A binder for this site on a bacterial EthD domain-containing protein faces a mixed chemical problem. The target's helices expose nonpolar side chains alongside acidic, basic and neutral polar ones. Covering nonpolar surface releases water favorably, but a charged group that loses its water needs a partner in return.

Target sequence: MFTLITTVRKNPDVSREDFREFMELVYGPIYAELPQIQEYIHYYVSDQTLGLENQQIDAIVRISFQSREEMHDALQSGSYKQAQEMRRRYMGSTPTGIHSVVVEKTVKFV

The starting design is a helical minibinder of 75 residues: SEETRMLREISRLIFKLLRNPDLPESERSAIKSSLKAVKKKYGLTDEEVEEIRKRIEKAIKPYIEERDKANGRNN

The two are predicted to dock like this:
Amino acid sequence: MFTLITTVRKNPDVSREDFREFMELVYGPIYAELPQIQEYIHYYVSDQTLGLENQQIDAIVRISFQSREEMHDALQSGSYKQAQEMRRRYMGSTPTGIHSVVVEKTVKFV
Amino acid sequence: SEETRMLREISRLIFKLLRNPDLPESERSAIKSSLKAVKKKYGLTDEEVEEIRKRIEKAIKPYIEERDKANGRNN
């Protein structure tokens, strides 16, 4: 299992509603059809988040592949490349808008 | 959730229709038949399906326009 956690910040000129609509109706469904994906989850961040930082994260995405090699294959797909082209309207580029980390270890206490 | 599953199924089919205006009629008809089946499966009205279609169309419109411009279909 090869898992990424990605923080996403929408572009400032895009409303929260339009961002979430794109994520749920276009972006998410594209990823969900990739055969290499084992798990794909969006967390939409509440306005009630603690104000410890100036920059608000708008969504957190958890995505899992069977392996790093399966992820690499998915990244070569036309569907993935299409999703990358579309997202420019809605979210910033790395590192300010999209930032991914590889999960090394997961522990579930409940 | 069931709503997430419904959105995934219906948006995939609508997106295929919207991004591929030159689909062969047999393929287009098959997608429309699948849309009808998904509508029935989740108990959606025609108005609900049309609203989802409009939301997807709005969200991809800039991408479609950029693609059409690059292909030289418009001056």
């Amino acid at each position: 299992m090869f898992t990424l956690i990605t923080t996403v910040r929408k572009n400032p000129d895009v409303s929260r509603e339009d961002f979430r609509e794109f994520m749920e109706l276009v972006y998410g469904p594209i990823y969900a059809e990739l055969p290499q994906i084992q798990e794909y989850i969006h967390y939409y961040v509440s306005d009630q988040t603690l104000g410890l930082e100036n920059q608000q994260i708008d969504a957190i995405v958890r995505i899992s592949f069977q392996s790093r090699e399966e992820m690499h294959d998915a990244l070569q797909s036309g569907s993935y490349k299409q999703a990358q082209e579309m997202r420019r309207r809605y979210m910033g580029s790395t590192p300010t808008g999209i930032h991914s980390v590889v999960v090394e270890k997961t522990v579930k206490f409940v | 959730s069931e709503e997430t599953r419904m959105l995934r199924e219906i948006s995939r089919l609508i997106f295929k229709l919207l991004r591929n205006p030159d689909l062969p009629e047999s393929e287009r008809s098959a997608i429309k038949s699948s849309l009808k089946a998904v509508k029935k499966k989740y108990g959606l009205t025609d108005e609900e399906v049309e609203e989802i279609r409009k939301r997807i169309e709005k969200a991809i419109k800039p991408y479609i326009e950029e693609r059409d411009k690059a292909n030289g279909r418009n001056n």

All structures and binding effects here are computed, and however reasonable they look, none has been measured.

The binder meets the target with helices 1 and 3. Each candidate makes one or two substitutions in the reference, the best binder so far, which at first is the starting design.

Y63L, in helix 3, leaves predicted binding about the same. The tyrosine hydrogen-bonds to target Q82 and lies against Q82, E85 and M86, whereas leucine touches M86, R89 and Y90. The new contacts may offset the lost bond. The reference keeps Y63.

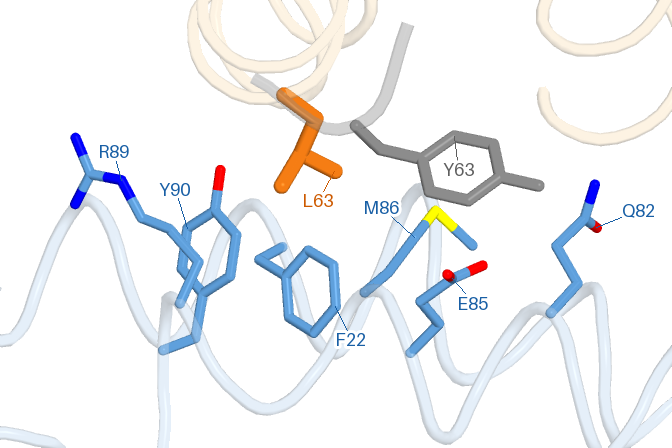
Y63L near target Q82, M86, R89 and Y90, with the old side chain gray, the new one orange and target residues blue. Dashes in these pictures mark polar contacts in a single prediction; the discussion ignores those that don't recur across predictions.

With I60N, also in helix 3, the candidate is predicted to bind worse. Isoleucine rests against target V26, while the asparagine variant cannot be placed reliably. A polar amide is probably a poor partner for valine, and I60 stays.

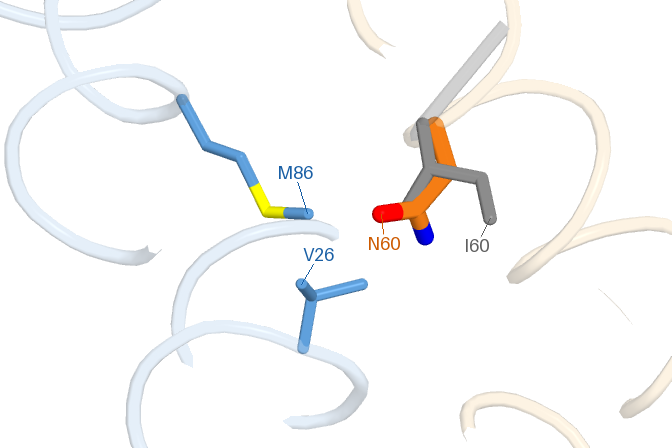
I60N, laid onto the earlier design's pose, with target V26 and M86.

R8M, in helix 1, makes no appreciable difference to predicted binding and is not kept. Both side chains touch target A32, a contact that appears not to need a charge.

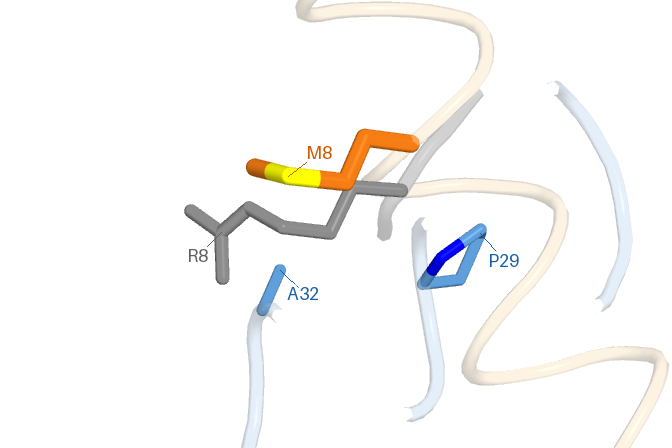
R8M beside target P29 and A32.

Pairing L7W in helix 1 with A59I in helix 3 leaves predicted binding level. Tryptophan meets target L25 as leucine does. At binder position 59, isoleucine keeps alanine's contact with target F22 and adds E21 and V26, but loses a backbone hydrogen bond to Y90. Gains and losses may cancel, and neither substitution is retained.

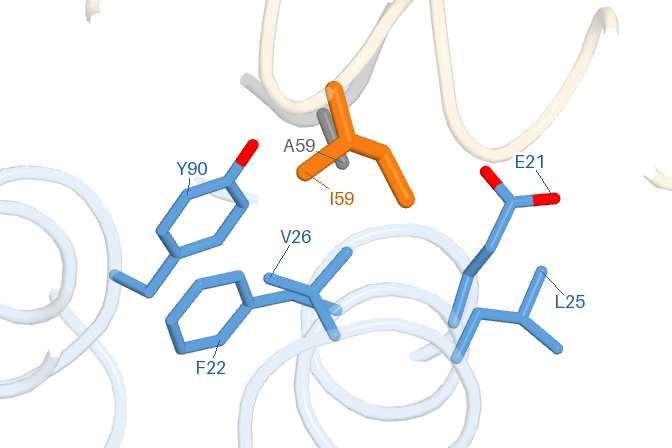
A59I among target E21, F22, V26 and Y90.

The helix 1 substitution F15I is predicted to bind far better. Phenylalanine touches target I30 and M86, while isoleucine settles against V26 and I30. Nearby, binder K16 gains a salt bridge to target E33, and binder R19 adds hydrogen bonds to target S79 and Q82. The smaller, branched side chain plausibly lets the helix sit more snugly. This candidate becomes the reference.

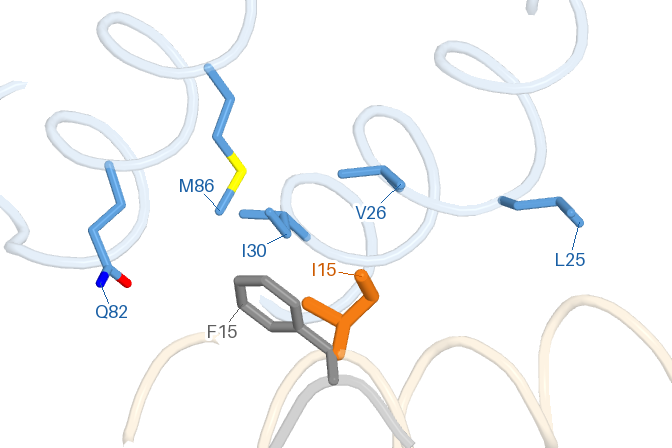
F15I with target V26, I30 and M86.

Y63R gives a candidate predicted to bind far worse. Tyrosine hydrogen-bonds to target Q82 and covers E85 and M86, but arginine finds no lasting partner. Binder E66 also loses its salt bridge to target R88. A flexible, charged chain seems unable to replace the ring, so Y63 remains.

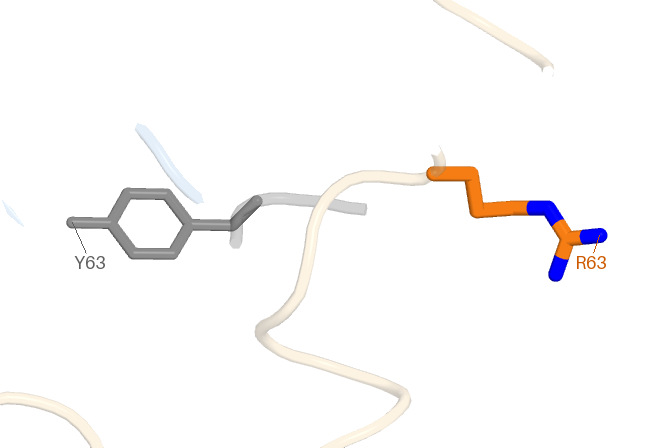
Y63R, with the old binder laid onto the new pose and no target residue near enough to draw.

Next, R55K in helix 3 is predicted to bind worse. Lysine still lies along target E21 and L25, but lacks arginine's salt bridge to E21. Since the charge is unchanged, arginine's longer reach and broad guanidinium group may be what matters. R55 is retained.

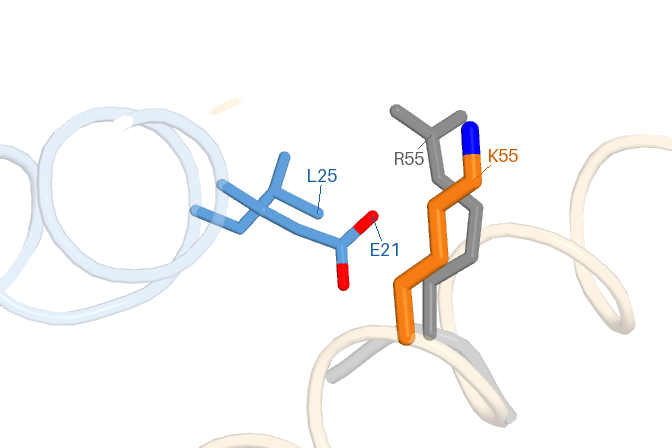
R55K beside target E21 and L25.

When Y63L is combined with E66L in helix 3, the design is predicted to bind far worse and is set aside. In the reference, these positions supply a hydrogen bond to target Q82 and a salt bridge to target R88. Leucine side chains can make neither, and the variant has no dependable placement. Y63L alone is neutral in the starting design, but that background differs, so E66L cannot be singled out.

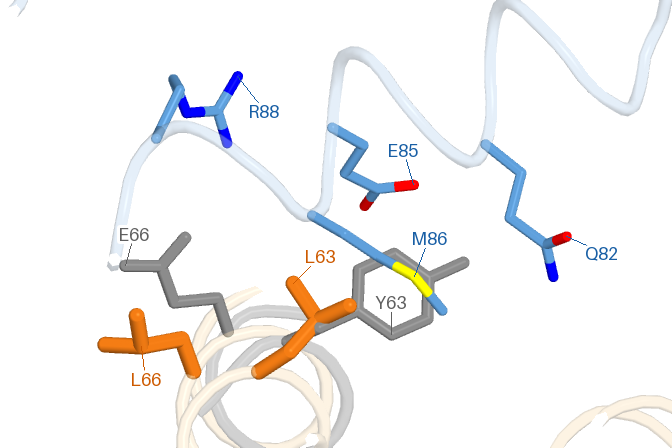
Y63L and E66L with target Q82, E85, M86 and R88.

The helix 3 pair I56F and Y63M is predicted to bind much worse. Phenylalanine preserves isoleucine's contact with target L25, whereas methionine keeps target M86 but gives up Q82 and E85. Losing the tyrosine is a plausible cause, although the added bulk at binder position 56 may contribute. The reference stands.

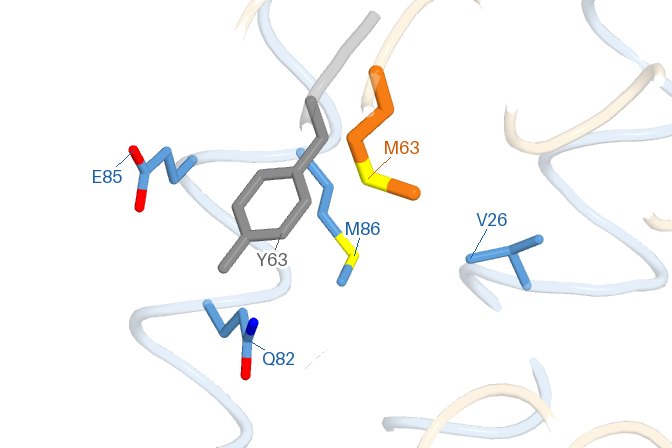
Y63M near target Q82, E85 and M86.

A candidate carrying R19N in helix 1 and R55E in helix 3 is predicted to bind far worse. Binder R19 reaches target I30, S79, Q82 and M86, while the shorter asparagine holds only a hydrogen bond to Q82. Binder E55 puts a negative charge beside target E21, turning attraction into likely repulsion. Either change could be costly, and both are dropped.

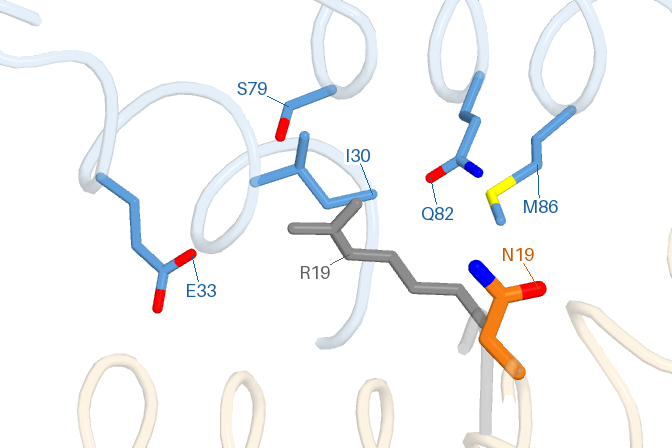
R19N with target I30, S79, Q82 and M86.

Predicted binding hardly moves with S11A in helix 1. Serine and alanine both touch target L25, suggesting that the hydroxyl adds little in this reference. S11 stays.

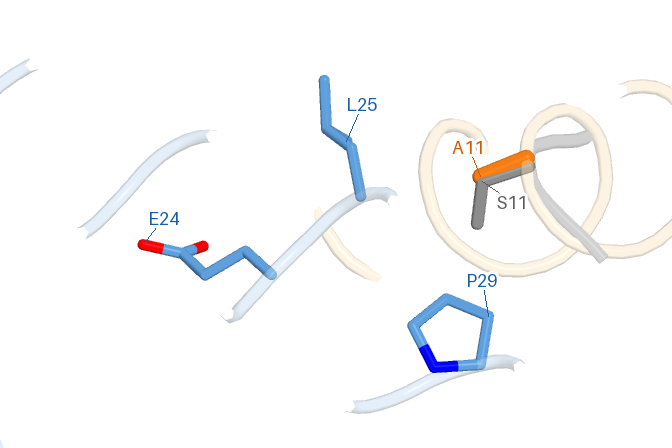
S11A near target L25 and P29.

Together, R55V and A59I are predicted to bind far worse. Valine still touches target E21 and L25 but cannot form the salt bridge. Isoleucine trades the backbone hydrogen bond to target Y90 for contact with E21, F22, V26 and Y90. As with R55K, the missing bridge is a likely factor, though this pair does not isolate it. Neither is kept.

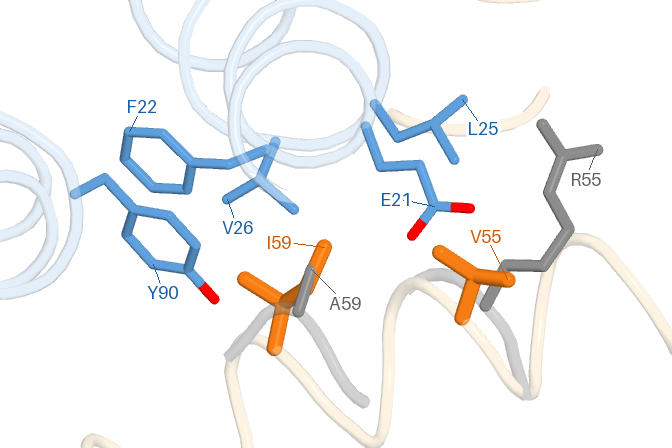
A59I and R55V with target E21, F22, L25, V26 and Y90.

With R12I in helix 1, the design is predicted to bind better. Arginine forms a salt bridge with target E33, whereas isoleucine lies across P29, I30 and E33. Covering this nonpolar patch apparently outweighs the bridge, perhaps because exposed charges are already well solvated. The new reference carries F15I and R12I.

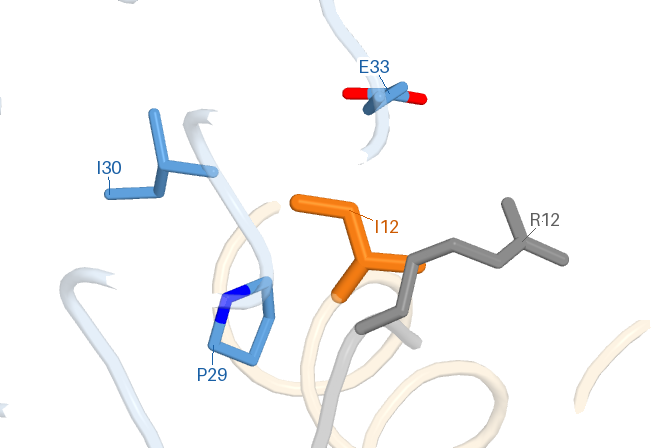
R12I beside target P29, I30 and E33.

I60K is predicted to bind worse. Lysine still reaches target V26, but the binder shifts and its I12 loses contact with target I30. Taken with I60N, this suggests that the position needs a nonpolar side chain, and isoleucine remains.

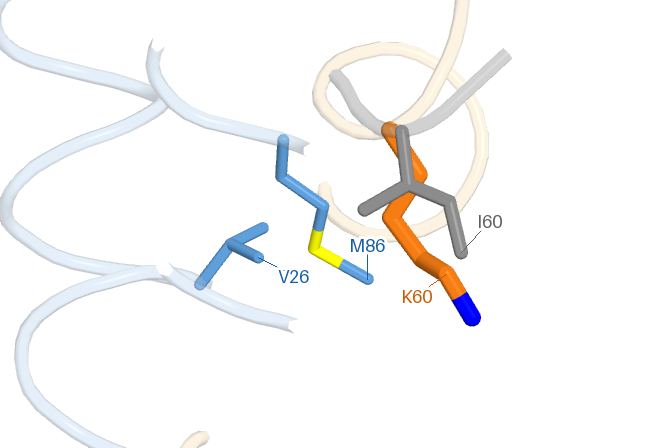
I60K with target V26 and M86.

Combining I12K with P62E in helix 3 leaves predicted binding essentially unchanged. Lysine keeps only target E33, giving up P29 and I30, while glutamate adds a salt bridge to proline's contact with target R89. A loss on one helix may balance a gain on the other. The pair is not carried forward.

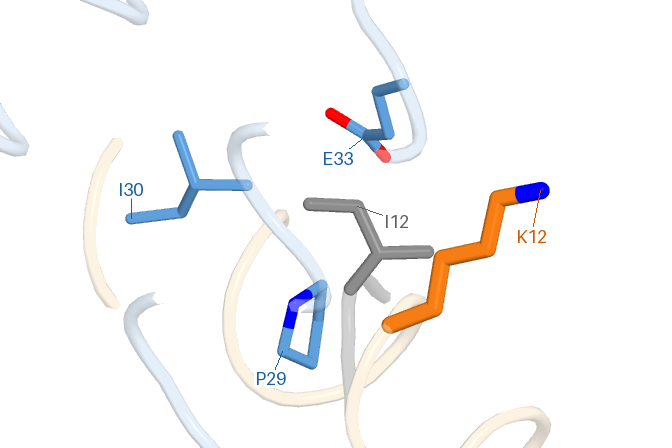
I12K near target P29, I30 and E33.

The R19L candidate is predicted to bind about as well as the reference. Arginine's hydrogen bonds to target S79 and Q82 give way to a nonpolar contact with M86, seemingly an even exchange. The reference is unchanged.

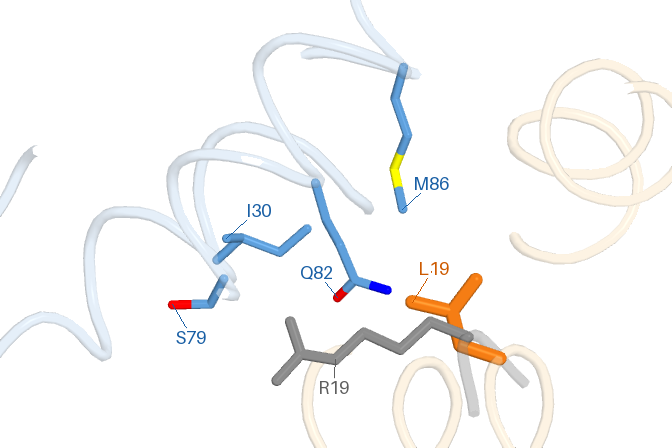
R19L with target S79, Q82 and M86.

On its own, L7W is predicted to bind worse. Both residues touch target L25, so the contacts do not explain the result. Its earlier neutral pairing with A59I involves a different reference and does not show that the bulkier ring is harmless. L7 stays.

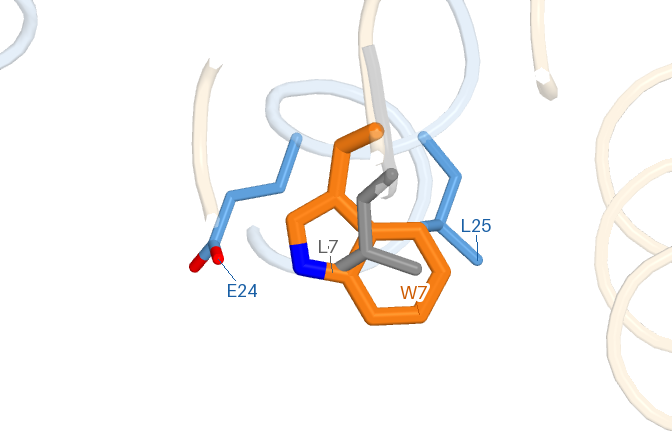
L7W beside target E24 and L25.

R19I and A59H together are predicted to bind better. Isoleucine exchanges arginine's bonds to target S79 and Q82 for contact with M86. Where alanine offers only a backbone hydrogen bond to target Y90, histidine fits among D18, E21, F22 and Y90 and hydrogen-bonds to E21 and Y90. A polar ring plausibly suits these acidic and aromatic neighbors, but neither substitution is tested alone. Both enter the reference.

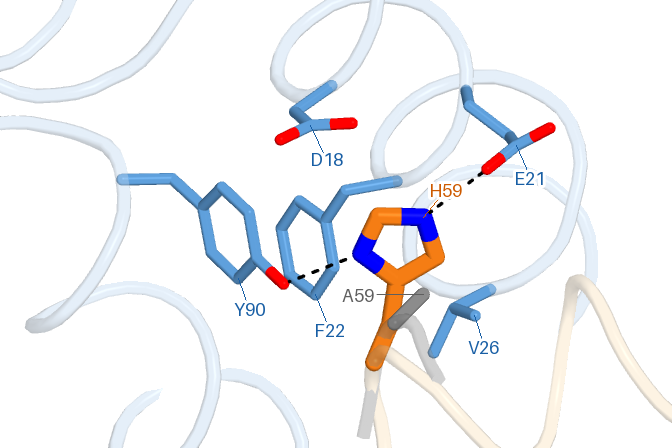
A59H among target D18, E21, F22 and Y90.

K58R, in helix 3, has little effect on predicted binding. Lysine and arginine each form salt bridges with target D18 and E21, so either positive group appears to serve. K58 is retained.

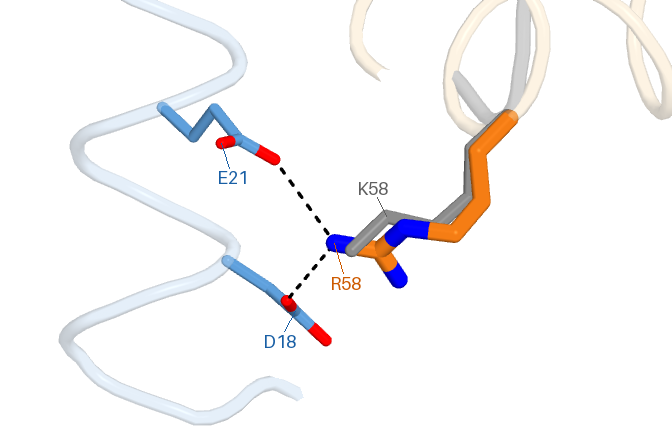
K58R with target D18 and E21.

The best design of the series carries R12I, F15I, R19I and A59H. Its interface is modelled with confidence, and it is predicted to bind far better than the start.

Final sequence: SEETRMLREISILIIKLLINPDLPESERSAIKSSLKAVKKKYGLTDEEVEEIRKRIEKHIKPYIEERDKANGRNN

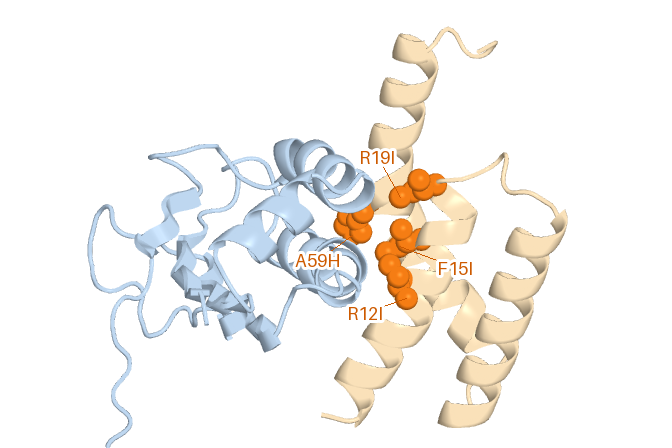
The final complex, with the target pale blue, the binder pale orange and side chains that differ from the start as orange spheres.

For this target, the predictions favor an aliphatic center, with isoleucines at binder positions 12, 15 and 60 covering target V26, P29 and I30, and binder L7 and I56 against target L25. Around it they favor specific polar partners: binder R55 bridging to target E21, lysine or arginine at 58 near target D18 and E21, and binder Y63 across target Q82, E85 and M86. Binder H59, bonded to target E21 and Y90, is favored jointly with binder I19 against target M86. Binder positions 8 and 11 tolerate the changes tried.

The predictions argue against polar or charged residues at binder position 60, large aromatic rings at 15 and probably 7, and any loss of the salt bridge at 55. Once I15 is in place, every candidate that replaces Y63 is predicted to bind far worse.